The target was a DksA C4-type domain-containing protein from Streptomyces.

Target sequence: MPSRSVPGVGRLPERLSVVRERMGGMELEQALHTARALVLADLVAGEVADAEIVSLVEDSVTHRRWWVEQWPEGAEFVAGLIAQDVQDALLERYGRWPLCPVCLHGGDPHALDVEPELGPDPYWVCPKTAVSVARVGSLGATGGG

Starting minibinder: SKEALIQQAQDLILPFAEQTLRLYNFYKSVAEAHKTSKATKQDVSDAYYDFKVSKKRAEKLTKLITADFEAKIKAIEQ

Computed backbone of the complex, before any changes:
């Protein structure tokens, strides 16, 4: 590599260190942005998205931004946590969401559960039957939201 | 410092405990409303279920955050 004798060539280790710190911040914001989109898609699929409910999503995203800034290791959990935050907020104000399509005919309407409770690829699961219904963000793909 | 890491872990965990407490209080309010027929038995069952799920989530997060911060403290002590 004869070109390596050129003075002033960048110092790769310092760039890698800086990139790791900044990638942590950029990766955190990407995780939050993705989680927002997934939860909004499921709210739209259930025909429950309006300005007040979108505001609940933004409140949850704001809280989880602070949270992952303090503990970046939690970034992989934020999609499930935001889905659960919105689910909890809707229960107190508007009712159960998302309704379980597996049990609608059984006369016991209930909300789906996020499983795993903590994980990078959360699913909506029926708590009565353990049937996985859809990935978080994909309720619209099931044709019955 | 060790003390700062302990405080940081507690700060991360506290909002989940607060969320669980809010859902427990909501359940109690629904159970009270049921006594006067202002809520159904299903409403009570759903509120209790939501509290239990929140509690389980908070317990799992507490375990994970505690383990991670214990490792960080151990690394400082080396």
């Amino acid at each position: 590599m004869p070109s390596r004798s050129v003075p002033g060539v960048g110092r790769l280790p310092e760039r890698l260190s800086v990139v790791r710190e900044r990638m942590g911040g950029m990766e955190l914001e990407q995780a939050l942005h993705t989680a927002r989109a997934l939860v909004l898609a499921d709210l739209v699929a259930g025909e429950v998205a309006d300005a007040e409910i979108v505001s609940l999503v933004e409140d949850s995203v704001t809280h989880r931004r602070w949270w992952v800034e303090q503990w970046p290791e939690g970034a992989e959990f934020v999609a499930g946590l935001i889905a659960q935050d919105v689910q909890d907020a809707l229960l107190e104000r508007y009712g159960r969401w998302p309704l379980c399509p597996v049990c609608l005919h059984g006369g016991d309407p209930h909300a789906l559960d996020v499983e795993p409770e903590l994980g990078p690829d959360p699913y909506w699961v029926c708590p009565k039957t353990a049937v996985s219904v859809a990935r978080v963000g994909s309720l619209g793909a099931t044709g019955g939201g | 410092s060790k003390e700062a890491l302990i405080q940081q872990a507690q700060d991360l965990i506290l909002p989940f405990a607060e969320q669980t407490l809010r859902l427990y209080n909501f359940y109690k309010s629904v159970a009270e409303a049921h006594k006067t027929s202002k809520a159904t038995k299903q409403d009570v069952s759903d509120a209790y279920y939501d509290f239990k799920v929140s509690k389980k989530r908070a317990e799992k997060l507490t375990k994970l955050i505690t383990a991670d911060f214990e490792a960080k403290i151990k690394a400082i002590e080396q």

All structures and outcomes here are predictions, with no binding measurements behind them.

The first variant carried R57P, in the binder's second helix, and underperformed the starting design by a wide margin in silico. R57 had rested against the target's Q84, hydrogen-bonded to it and formed a salt bridge with the target's D88. With proline, no reliable binding pose emerged. Proline cannot supply those polar interactions, and it may also have distorted the helix.

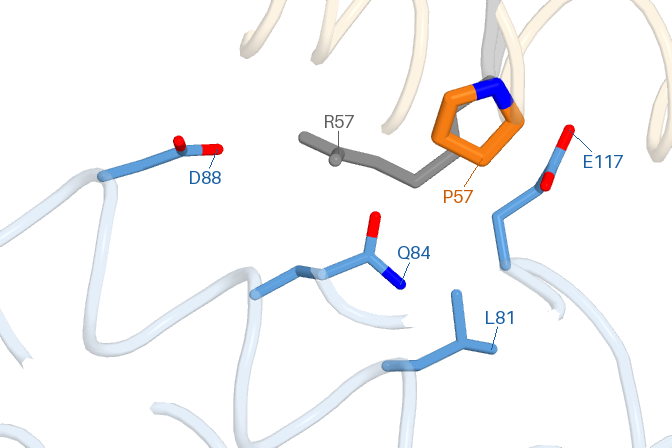
R57P near target residues L81, Q84, D88 and E117, with the old side chain in gray, the new one in orange and the target's residues in blue. In every panel, a dashed line is a polar contact in that particular model; the text follows the consensus of the predictions, so the two can differ.

L61E, one turn along the same helix, also underperformed badly in silico. The leucine had nestled against the target's W67 and L118, whereas the glutamate variant could not be placed with confidence. Burying a negative charge among hydrophobic side chains was probably too costly.

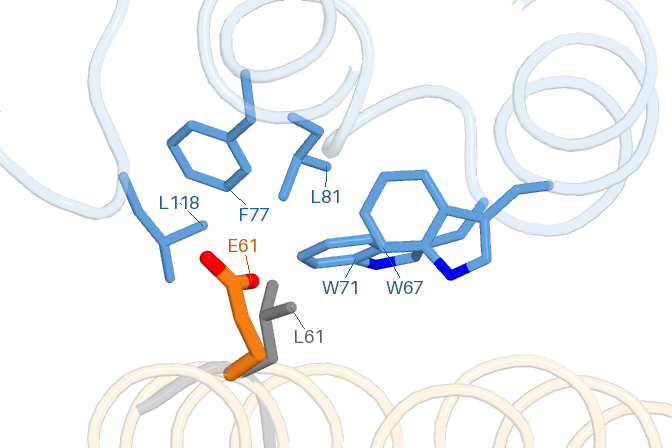
L61E laid onto the earlier design's pose, with target residues W67, W71, F77, L81 and L118.

L61R put the opposite charge at that position and greatly underperformed the starting design in silico. Leucine's fit against the target's W67 and L118 again gave way to an uncertain pose, suggesting that this patch needed a nonpolar partner.

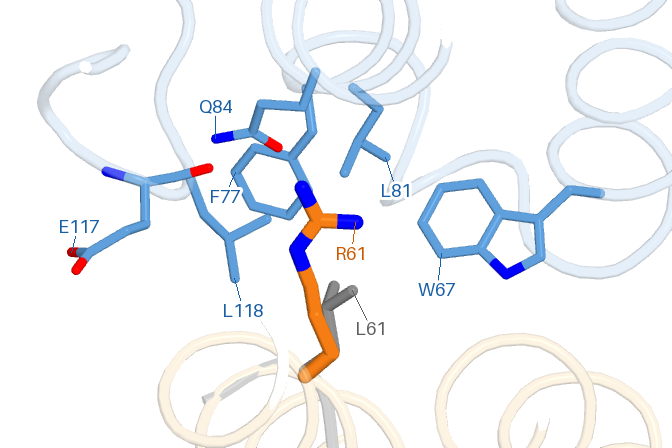
L61R overlaid on the earlier pose, among target residues W67, F77, L81, Q84, E117 and L118.

In the binder's first helix, F16W underperformed heavily in silico. F16 had lain against the target's R64, W67 and L81, but the tryptophan variant produced no convincing complex. Both side chains are aromatic, so the larger ring system may simply have been too bulky for the space.

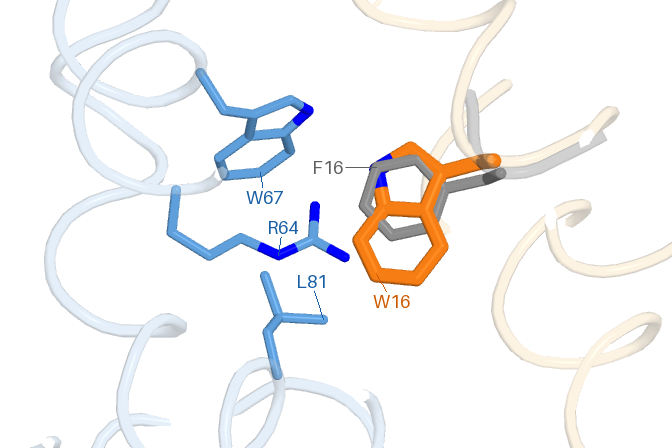
F16W beside the target's R64, W67 and L81.

F69V, toward the end of the second helix, underperformed in silico. The phenylalanine had touched the target's W71, while valine made no lasting contact, presumably because it was too short. Farther away, the binder's Y49 lost its contact with the target's P127.

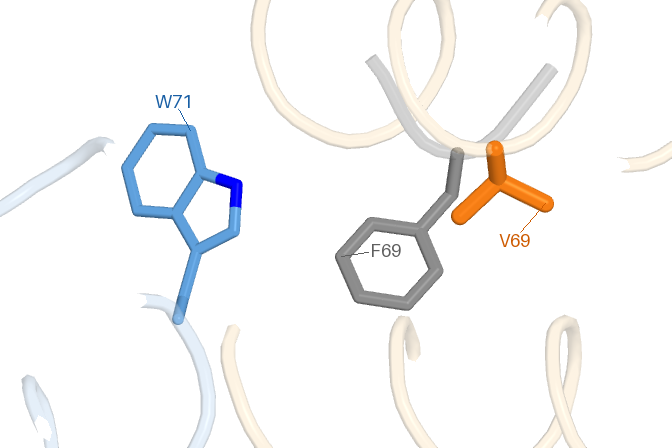
F69V and the target's W71.

The next variant, R57I, underperformed the starting design severely in silico and had no dependable pose. Isoleucine offers hydrophobic bulk, but nothing to replace arginine's hydrogen bond to the target's Q84 or its charge pairing with D88.

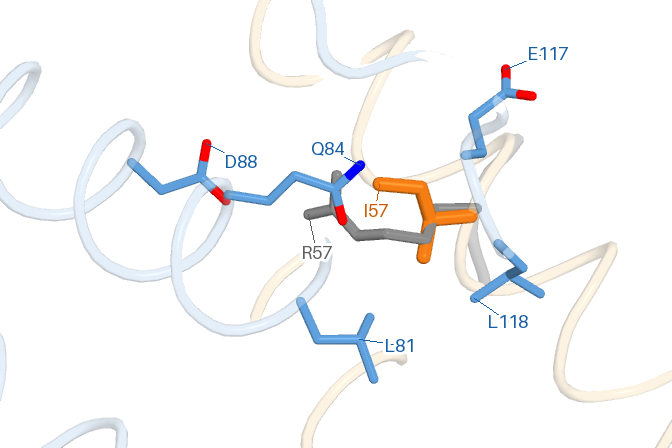
R57I laid onto the earlier pose, with target residues L81, Q84, D88, E117 and L118.

With R57M, the binder again underperformed by a large margin in silico. Methionine is long, flexible and comfortable in a helix, yet the binder's position on the target became uncertain. This pointed to arginine's charged, hydrogen-bonding tip as the feature that suited the target's Q84 and D88.

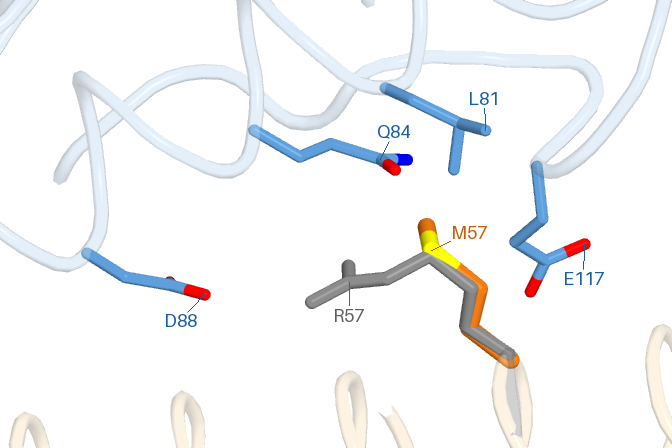
R57M superimposed on the earlier pose, near the target's L81, Q84, D88 and E117.

R57S placed a small polar residue there, and it sharply underperformed in silico, with no trustworthy pose. Serine can form hydrogen bonds, but it probably lacked the reach for the target's Q84 and had no charge to offer D88. The starting design remained the best design so far.

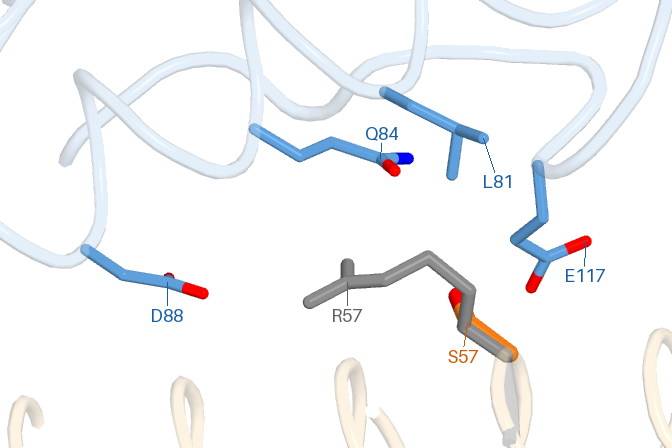
R57S on the earlier design's pose, alongside target residues L81, Q84, D88 and E117.

D68K reversed a charge in the second helix and underperformed in silico. D68 had hydrogen-bonded to the target's W71 while sitting near the like-charged E73. Lysine removed that repulsion but only leaned on W71, and the binder shifted. New contacts appeared, including a salt bridge from its R22 to the target's E92, while its L12, F16 and Q19 lost contacts with the target's Q70, W67 and D88, respectively. The aspartate's hydrogen bond may have helped hold the pose.

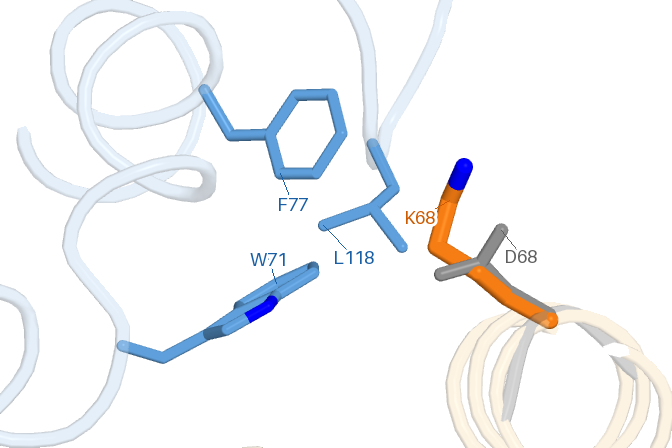
D68K with target residues W71, F77 and L118, the old binder laid onto the new pose.

L61I swapped leucine for its isomer and outperformed the starting design by a wide margin in silico. Isoleucine kept the contacts with the target's W67 and L118 and also reached W71 and F77. Branching closer to the backbone apparently fitted this aromatic patch better. Elsewhere, the binder's D11 met the target's W66, and its F16 lost touch with the target's R64. This variant became the best design so far, and I61 was carried forward.

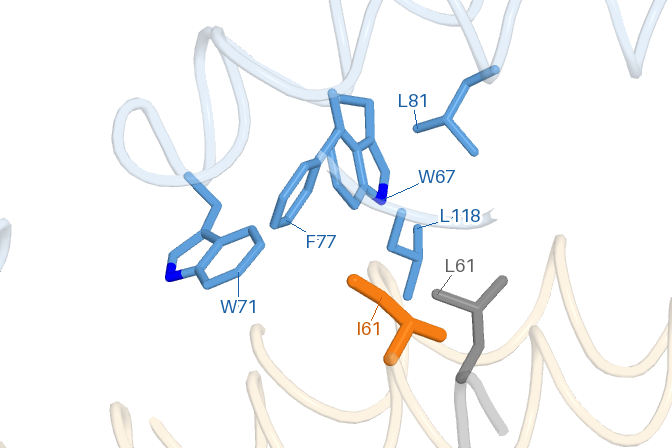
L61I among the target's W67, W71, F77, L81 and L118.

On that background, F16Y underperformed drastically in silico. F16 had been pressed against the target's W67 and L81, and adding just a hydroxyl left no credible pose. Together with the tryptophan result, this suggested a snug site with little tolerance for extra size or polarity.

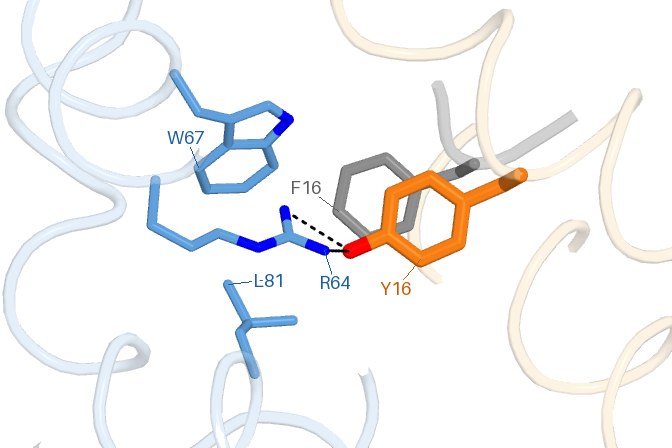
F16Y next to target residues R64, W67 and L81.

L23N, in the first helix, underperformed the best design so far in silico. The leucine had only grazed the target's D88 and L91. Asparagine made a hydrogen bond to D88, but the binder's Q19 lost its own bond to that residue, and its D50 lost a salt bridge to the target's R96. The new polar contact seems to have come at the expense of existing ones.

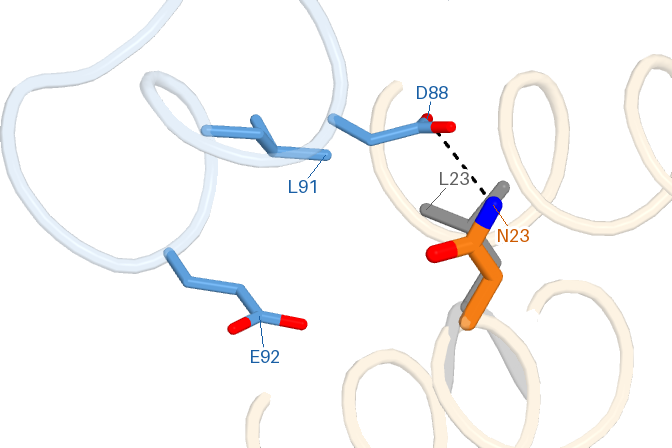
L23N with the target's D88, L91 and E92.

K72S, near the binder's C-terminus, performed about the same in silico as the best design so far and was not kept. Lysine's salt bridge to the target's E73 disappeared, and serine found no stable partner. The binder's Q42 gained a contact with the target's D108, while its F69 parted from the target's W71. The salt bridge thus appeared dispensable.

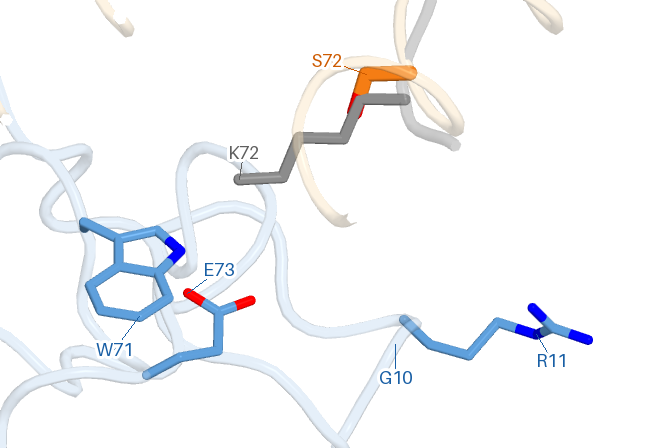
K72S and target residues G10, R11, W71 and E73.

Next came D68L, which underperformed in silico. Leucine traded aspartate's hydrogen bond to the target's W71 for nonpolar contact with W71 and F77, and the pose moved. Although some contacts formed elsewhere, the losses included the backbone hydrogen bond between the binder's L12 and the target's W67. As with lysine, escaping the target's negative E73 did not seem to repay the loss of the bond to W71.

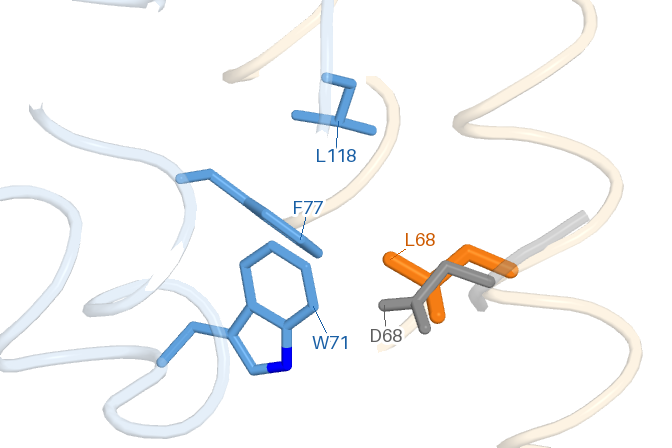
D68L near the target's W71, F77 and L118, with the old binder overlaid on the new pose.

The first-helix swap F26V underperformed the best design so far in silico. The phenylalanine ring had rested on the target's L91, whereas valine had no consistent contact, probably leaving that hydrophobic surface less covered. In the other helix, D68 gained packing against the target's W71, and Y49 lost packing against the target's D113.

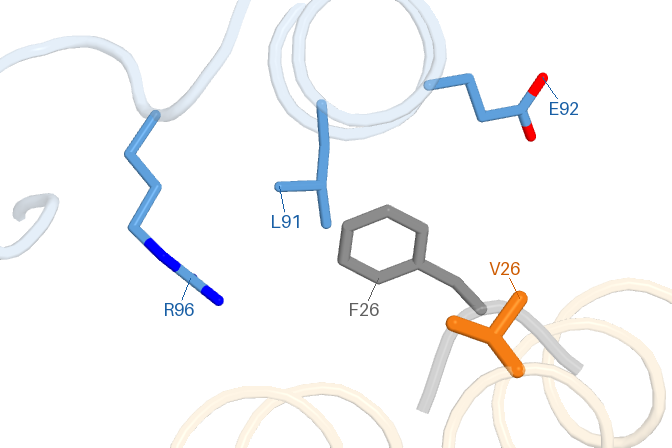
F26V beside target residues L91, E92 and R96.

Y49H, in the second helix, outperformed the best design so far in silico. Tyrosine had hydrogen-bonded to the target's D113 and lain against both D113 and P127. Histidine preserved the D113 interactions and gave up P127. A smaller polar ring may sit more comfortably beside the aspartate, but the contacts alone did not explain the gain. H49 was carried forward with I61.

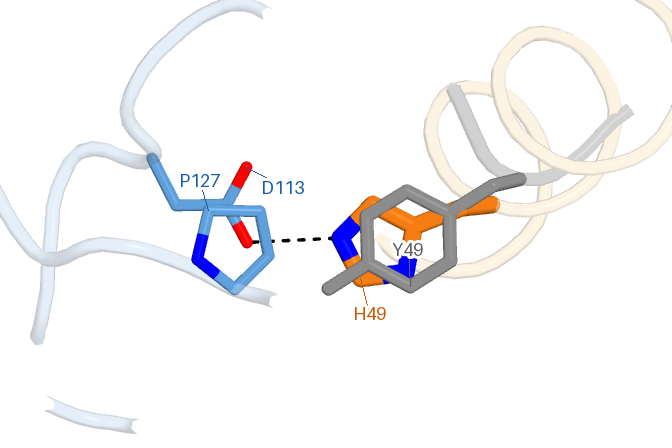
Y49H with the target's D113 and P127.

At the neighboring position, D50R outperformed that updated design in silico. D50 had formed a salt bridge with the target's R96 but also sat near its negative D113. Arginine instead paired with the target's D88, hydrogen-bonded to Q87 and lay along Q87 and L91. Its length and positive charge likely suited this largely acidic surface. Among other changes, the binder's R22 gained a salt bridge to the target's E92, and its Q8 lost a hydrogen bond to the target's Q70. R50 was kept.

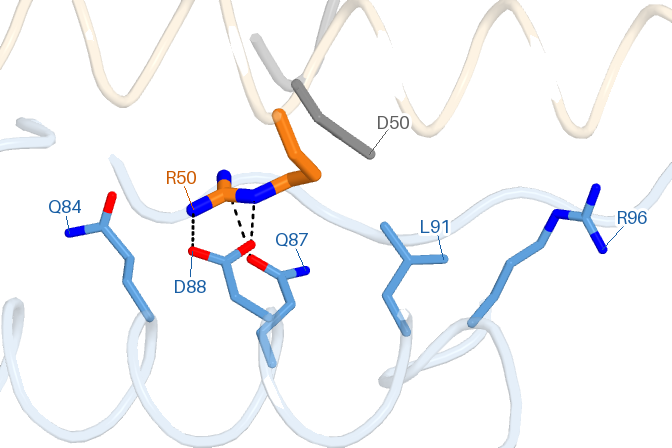
D50R among target residues Q84, Q87, D88, L91 and R96.

P15A, in the first helix, came out roughly level with the best design so far in silico. Proline had touched the target's H63 and W66, and alanine retained only W66. Elsewhere, the binder's Q19 exchanged its hydrogen bond to the target's D88 for bonds to R64 and D85. Alanine generally favors helices, but any such benefit may have been offset by lost contacts, and the swap was not adopted.

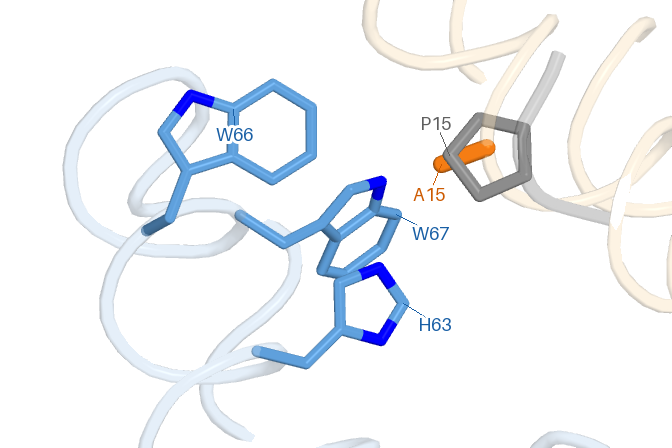
P15A near the target's H63, W66 and W67.

The best design overall combined L61I, Y49H and D50R, and it far outperformed the starting design in silico.

Final sequence: SKEALIQQAQDLILPFAEQTLRLYNFYKSVAEAHKTSKATKQDVSDAYHRFKVSKKRAEKITKLITADFEAKIKAIEQ

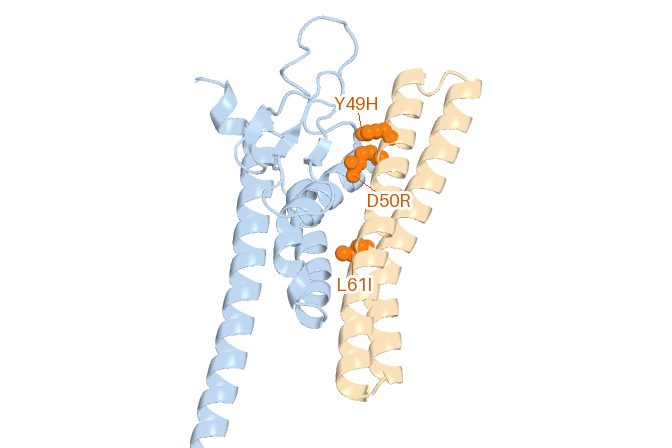
The final complex, with the target in pale blue, the binder in pale orange and the side chains changed by L61I, Y49H and D50R as orange spheres.

Against this target, the predictions favored a closely fitted hydrophobic center over W67, W71, F77, L81 and L118. Binder position 61 did best with isoleucine and poorly with either charge, while position 16 preferred phenylalanine to larger aromatics. The binder's F26 and F69 reached the target's L91 and W71, respectively, and shortening either to valine was unfavorable.

Around that center, the predictions favored specific polar partners: arginine at binder position 57 for the target's Q84, arginine at 50 for its Q87 and D88, histidine at 49 for its D113, and aspartate at 68 to hydrogen-bond with its W71. Binder positions 15 and 72 tolerated the swaps tried. For predicted binding, the other changes to avoid were replacing R57, putting asparagine at 23, and giving up the hydrogen bond at 68 for a positive charge or more hydrophobic contact.